The surface this binder covers is mostly helical, with lysine and arginine side chains flanking a patch of small residues such as glycine, alanine, serine and threonine. It belongs to an HTH-type transcriptional repressor from Shouchella, and the sequence shown may be just one domain.

Target sequence: MTAVKDTSIGLYLKSLRKEKGLTIKQAAEIADVSGAHISRLETGARVHPKLDTLTKLSNTYEVELEEVLKSCGYM

The starting design is a helical minibinder of 77 residues: SLDRLRRELRRVAGELSRKAVENLSDLITSALAGSLDEENFAGYEGDTRRLVRRASRRARRLFRRLIRAIRRQMAAQ

In silico complex, binder last:
């Protein structure tokens, strides 16, 4: 077990993508973000996604932006 | 070893786009930390392959060596 339980934004975003049944390539194409960027967020290499990116992903995953912002700690 | 290839990446960085170097750096770090699964690896690989397509032969060879080494690391975990 790692020293800290992972409740990261990355795991949340990954769950949304997988709920929609999207591969990273599909999500990247629909959202107009790079696949590497999605991977970076999901693996925790980037922990503070920009609002612009969250807007694109919320639209792609069909989740209200407000809900995504709350779950990512913006609200 | 991934540490040796990371050092080689720094030496070849001028022959790669900044974004390609960033992607490969993050990929190595994620692989060493054990936080990289097949889907997330594919996300990095796909983007980076496109960025490296027109790079020098040395940079493209380094890319292929890194990808093979990372796959070996993932398989061993």
């Amino acid at each position: 077990m790692t020293a800290v339980k992972d409740t990261s934004i990355g795991l949340y975003l990954k769950s949304l993508r997988k709920e929609k049944g999207l591969t990273i390539k599909q999500a990247a194409e629909i959202a107009d973000v790079s696949g590497a960027h999605i991977s970076r967020l999901e693996t925790g290499a980037r922990v503070h996604p920009k609002l612009d990116t969250l807007t694109k992903l919320s639209n792609t995953y069909e989740v209200e932006l407000e809900e995504v912002l709350k779950s990512c700690g913006y609200m | 070893s991934l540490d040796r290839l990371r050092r080689e990446l720094r030496r070849v960085a001028g022959e790669l786009s900044r974004k390609a170097v960033e992607n490969l750096s993050d990929l190595i770090t994620s692989a060493l930390a054990g936080s990289l699964d097949e889907e997330n690896f594919a996300g990095y690989e796909g983007d980076t392959r496109r960025l490296v397509r027109r790079a020098s032969r040395r940079a493209r060879r380094l890319f292929r060596r890194l990808i093979r080494a990372i796959r070996r690391q993932m398989a061993a975990q």

All structures and binding outcomes here are computational predictions, not measurements, and only experiments could confirm them. Every replacement is in the binder, and each mutant is built from, and compared with, the best design so far.

What happens when E39L and Y44W are made together in helix 3? Binder Glu39 forms salt bridges with target Arg17 and Lys18, while binder Tyr44 lies against target Ala36, Ser39 and Arg40. The mutant ranks worse than the start. It cannot be placed reliably on the target, and the lost charge, the larger ring or both could be responsible.

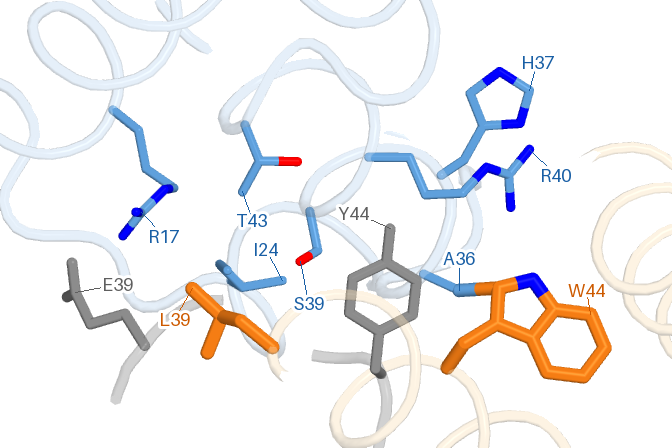
E39L and Y44W near target Arg17, Ala36 and Arg40, with old side chains gray, new ones orange and target residues blue. Dashes in these pictures mark polar contacts in a single prediction; the text goes by what most predictions agree on, which may be fewer bonds.

How does S35N fare? Ser35, in a binder loop, only grazes target Thr43. The replacement is expected to enhance affinity and is carried forward. Asn35 rests against Thr43, probably because its longer side chain spans the gap.

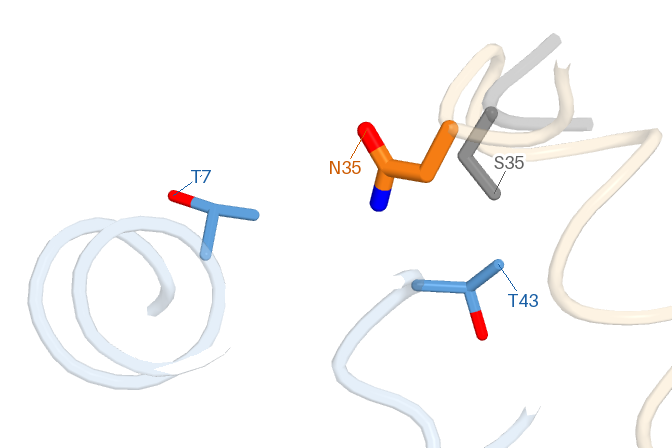
S35N beside target Thr7 and Thr43.

What does N23K do in helix 2? Binder Asn23 hydrogen-bonds to target Arg40. This mutant scores far below the best design so far, with no dependable binding position. Lysine cannot accept a hydrogen bond from arginine and would plausibly repel it.

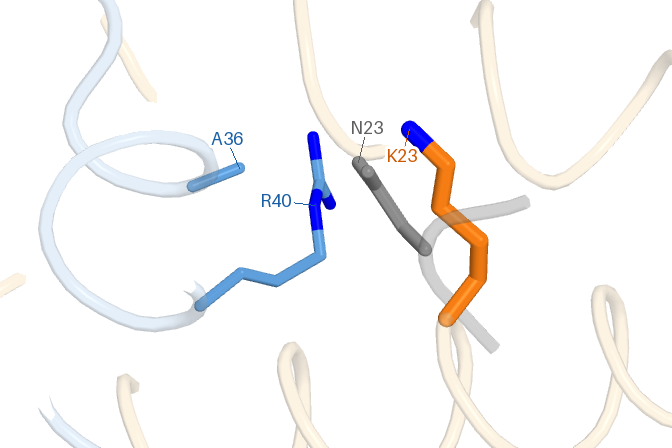
N23K with target Ala36 and Arg40.

And Y44I? The binder's tyrosine covers target Ala36, Ser39 and Arg40. Isoleucine is strongly disfavored by the calculation, and the complex becomes uncertain. A shorter, branched side chain probably cannot reproduce the ring's broad, flat contact.

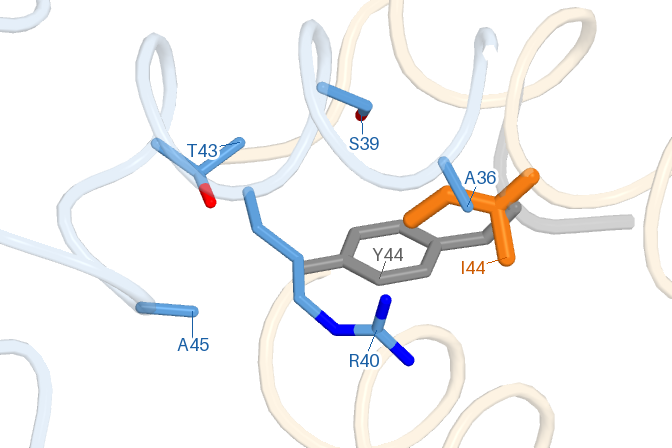
Y44I among target Ala36, Ser39, Arg40 and Thr43.

What comes of removing a hydroxyl with S30A? Ser30, in binder helix 2, just brushes target Thr43. The mutant is predicted to bind better and becomes the best design so far. Ala30 settles against Thr43, which also gains a hydrogen bond from binder Tyr44. A small nonpolar group may suit the threonine's methyl.

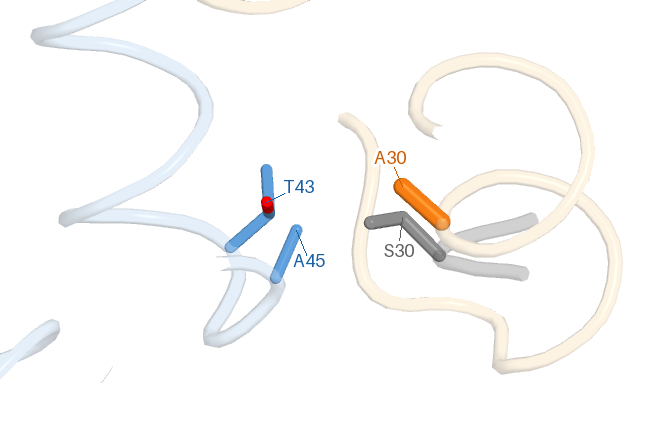
S30A next to target Thr43 and Ala45.

How do E39D and N40T behave as a pair? Binder Glu39 now pairs with target Arg17 and touches Ile24. Binder Asn40 hydrogen-bonds to target Lys14 and Glu42, has a backbone hydrogen bond with Ser39, and contacts Ile24 and Thr43. The pair ranks far worse. No trustworthy complex emerges to show why, and neither replacement can be singled out.

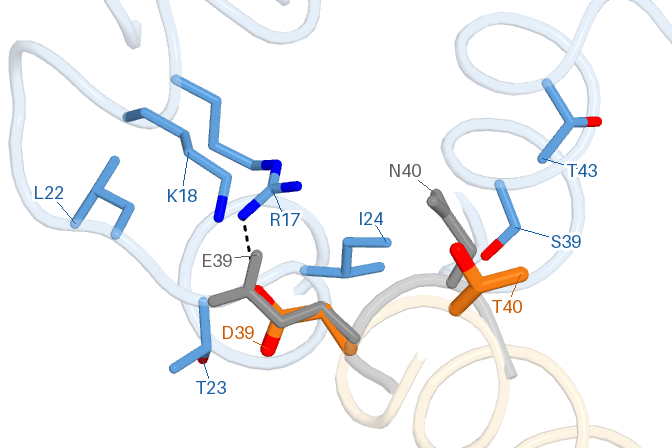
E39D and N40T near target Arg17, Ile24, Ser39 and Thr43.

What if E39F puts a ring in place of the acid? Binder Glu39 lies on target Ile24 and makes a salt bridge with Arg17. The replacement is expected to reduce affinity sharply, and the binder's placement is left in doubt. Extra nonpolar surface apparently cannot substitute for the charge pairing.

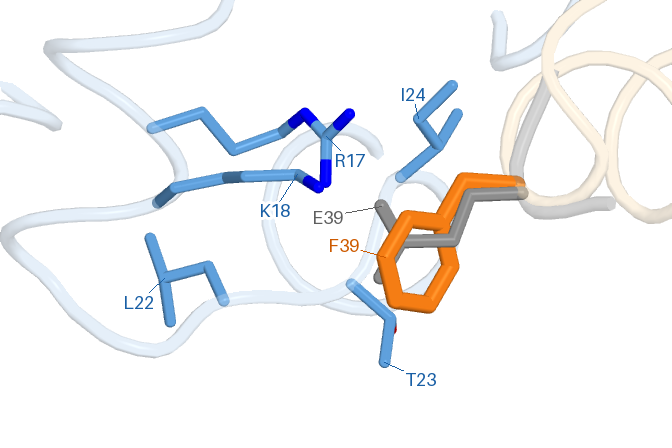
E39F laid onto the earlier design's pose, by target Arg17, Lys18 and Ile24.

What follows when D26N and N40D move a negative charge from helix 2 to helix 3? Binder Asp26 forms a salt bridge with target Arg40 and touches Ala45, while binder Asn40 bonds to target Lys14, Glu42 and Ser39. The mutant scores far below the best design so far and yields no reliable arrangement. Likely costs are the lost salt bridge and an acid facing target Glu42, though their shares are unknown.

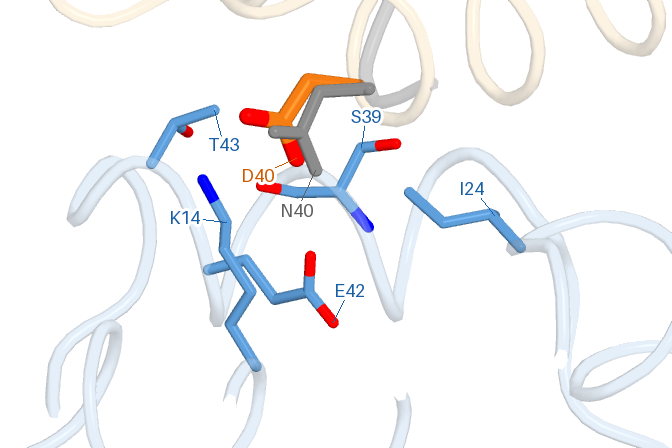
N40D laid onto the earlier design's pose, near target Lys14 and Glu42.

What about L27M together with E39D? Leu27, in binder helix 2, has no lasting contact with the target, whereas binder Glu39 meets target Arg17 and Ile24. The calculation favors this mutant, and both replacements are kept. Asp39 retains the salt bridge and lies against Arg17, while Met27 stays off the target. The shorter acid may fit more snugly, but the gain cannot be assigned to either change.

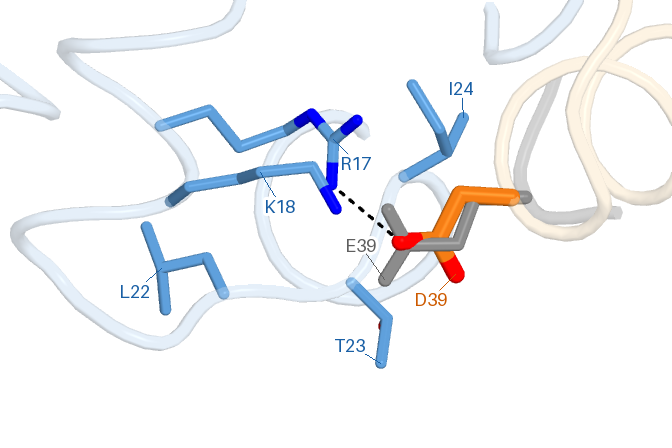
E39D with target Arg17, Lys18 and Ile24.

How does N40T do by itself on this background? Binder Asn40 hydrogen-bonds to target Lys14 and Glu42 and sits against Ser39 and Thr43. The ranking is essentially unchanged, so asparagine stays. Thr40 gives up the bonds to Lys14 and Glu42, keeps the backbone bond with Ser39 and adds contact with target Ile24, perhaps an even trade. Binder Asp39 and Thr40 fare far worse alongside Leu27, a difference the contacts do not explain.

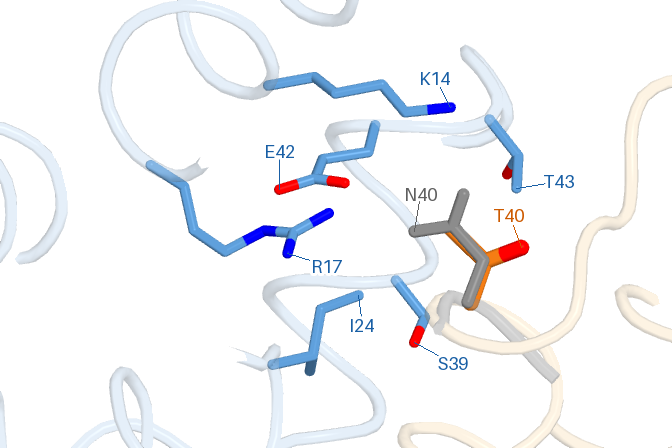
N40T among target Lys14, Ile24, Glu42 and Thr43.

What is the combined effect of E22L, D26E, A30L and D47G? Binder Glu22 skims target Arg40, and binder Asp26 pairs with that arginine and touches target Ala45. Binder Ala30 meets target Thr43, while binder Asp47 hydrogen-bonds to the backbone of target Ala36. The mutant is predicted to bind far worse. Leu22 still only skims, Glu26 keeps the salt bridge without reaching Ala45, and Leu30 stays on Thr43. Gly47 lets go of the target, and binder Tyr44 loses its Ala36 contact and Thr43 hydrogen bond. These helix 3 losses may matter, but no single replacement is isolated.

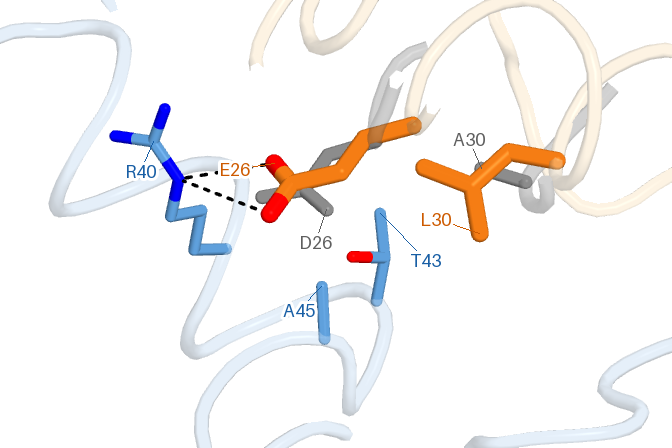
D26E and A30L beside target Arg40, Thr43 and Ala45.

Where does N40H rank? The amide of binder Asn40 links target Lys14 and Glu42. Histidine scores below it. His40 keeps the Glu42 bond and touches target Ile24, but the Lys14 bond disappears, as does the bond from binder Tyr44 to target Thr43. Although binder Asp39 gains contact with target Thr23 and Ile24, the ring may be too bulky to preserve the surrounding fit.

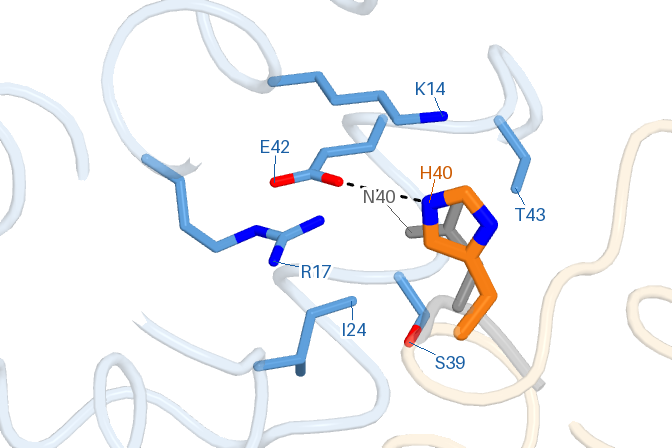
N40H with target Lys14, Ile24 and Glu42.

What does the charge reversal D37R bring? Asp37, in the binder loop, forms a salt bridge with target Lys14. A large drop in affinity is predicted. Arg37 hardly reaches the lysine, and hydrogen bonds vanish between binder Asn40 and target Lys14 and between binder Tyr44 and target Thr43. Repulsion between like charges probably unsettles the neighboring contacts.

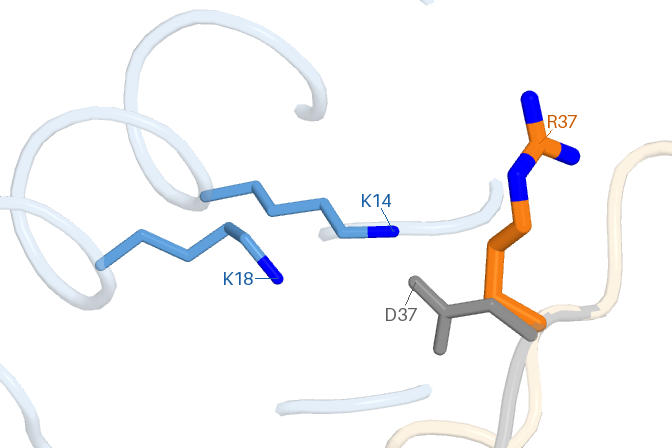
D37R near target Lys14 and Lys18.

How does the calculation treat N40E? Binder Asn40 sits among target Lys14, Ser39, Glu42 and Thr43. Glutamate is heavily disfavored. It holds no consistent contact with the target, possibly because it is too long for the site and is repelled by Glu42.

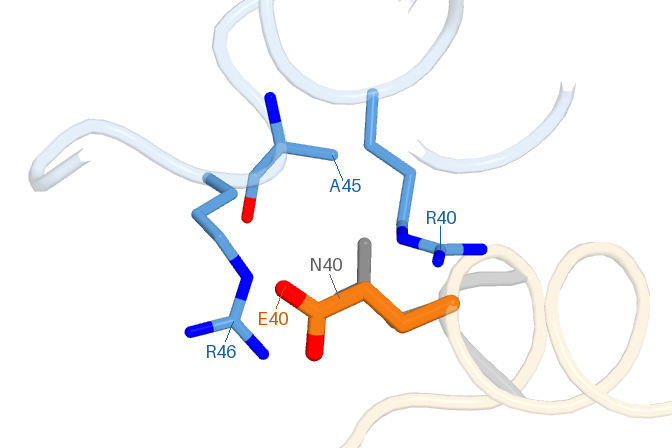
N40E with the old binder laid onto the new pose, near target Arg40, Ala45 and Arg46.

What results from combining N23Q, D37E, D39S and N40P? Binder Asn23, Asp37 and Asp39 engage target Arg40, Lys14 and Arg17 respectively, and binder Asn40 bonds to target Lys14, Glu42 and Ser39. The mutant ranks far worse, without a credible docked structure. Serine removes a charge and proline may distort helix 3, but any of the replacements could contribute.

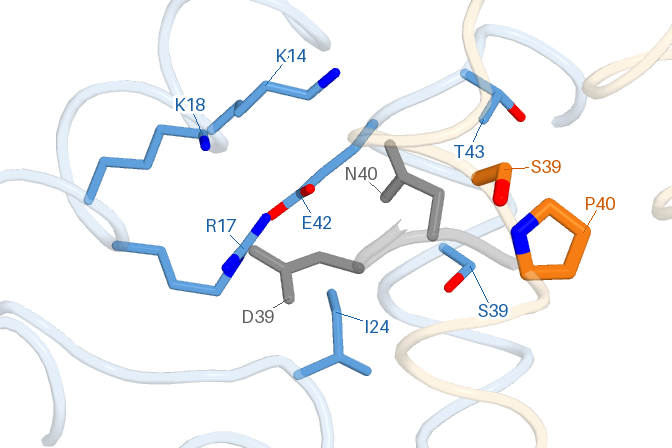
D39S and N40P laid onto the earlier design's pose, by target Lys14, Arg17 and Glu42.

And D39Y with N40K? Binder Asp39 pairs with target Arg17, next to the bonds from binder Asn40 to target Lys14 and Glu42. This mutant is expected to bind much more weakly, and where it would sit is unclear. Removing an acid and adding a positive charge probably suits this basic patch poorly.

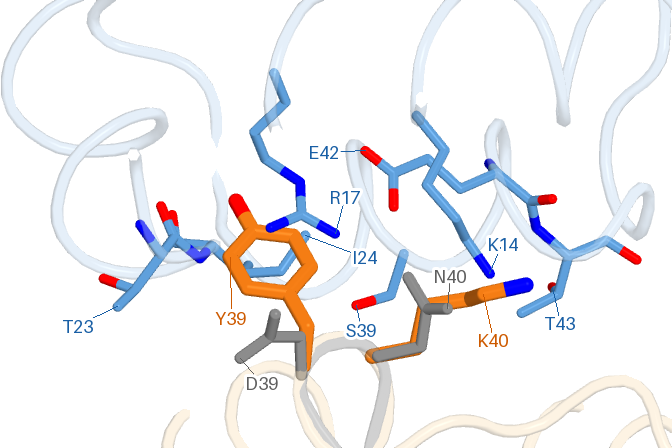
D39Y and N40K laid onto the earlier design's pose, near target Lys14, Arg17 and Ile24.

What do D3A, N40T, E45V and I70V do together? Binder Asp3, Glu45 and Ile70, in helices 1, 3 and 4, make no persistent target contact, while binder Asn40 bonds to target Lys14, Glu42 and Ser39. The mutant scores above the best design so far, and all its replacements are kept. Thr40 nestles against target Ile24, Ser39 and Thr43, and the other new residues stay off the interface. Binder Tyr44 gains a backbone hydrogen bond with target Ser39, and binder Asp47 now touches target Gly35 and bonds to its backbone. Since N40T alone is neutral, the other replacements probably contribute indirectly, though the contacts do not show how.

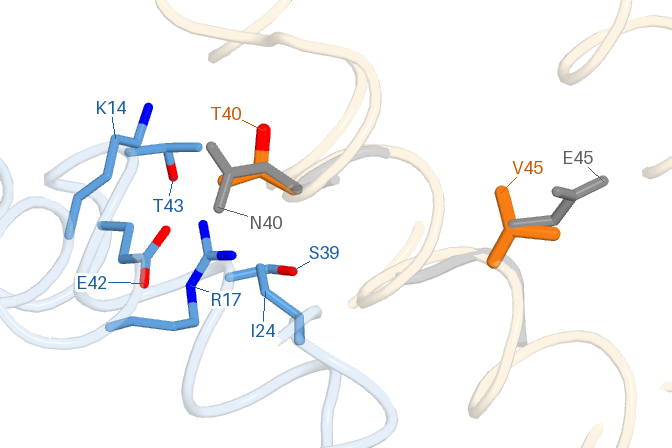
N40T and E45V with target Lys14, Ile24, Ser39 and Thr43.

That mutant is the best overall and ranks far better than the start, with a confidently predicted interface. It carries D3A, L27M, S30A, S35N, E39D, N40T, E45V and I70V.

Final sequence: SLARLRRELRRVAGELSRKAVENLSDMITAALAGNLDEDTFAGYVGDTRRLVRRASRRARRLFRRLIRAVRRQMAAQ

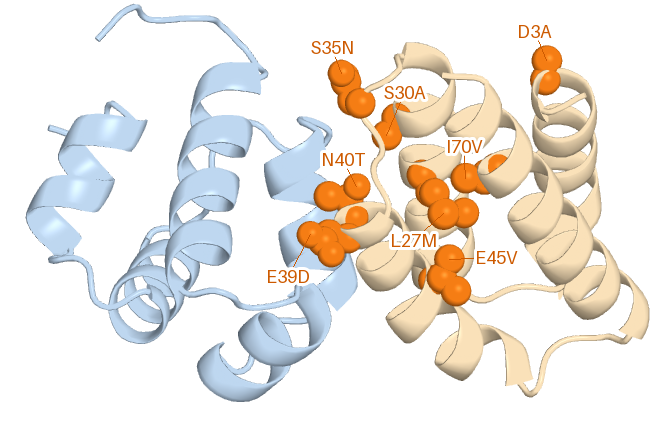
The final complex, with the target pale blue, the binder pale orange and side chains that differ from the start as orange spheres.

What, then, does this target want from a binder? The predictions favor acids facing its basic residues: binder Glu22 and Asp26 at target Arg40, binder Asp37 at target Lys14, and binder Asp39 at target Arg17 and Lys18. Binder Asn23 adds a hydrogen-bond acceptor for target Arg40.

Over the target's small residues, they favor a close fit. Binder Gly43 bonds backbone to backbone with target Ala36, binder Tyr44 spreads its ring over target Ala36, Ser39 and Arg40, and binder Asp47 bonds to target Ser34 and the backbone of Gly35 and Ala36. Binder Ala30 and Asn35 are each preferred to serine beside target Thr43, and binder position 40 suits a compact, neutral asparagine or threonine.

The calculations argue against positive charge at binder positions 23 and 37, losing the acid at 39, a bulky or charged residue at 40, and exchanging the tyrosine at 44 for isoleucine.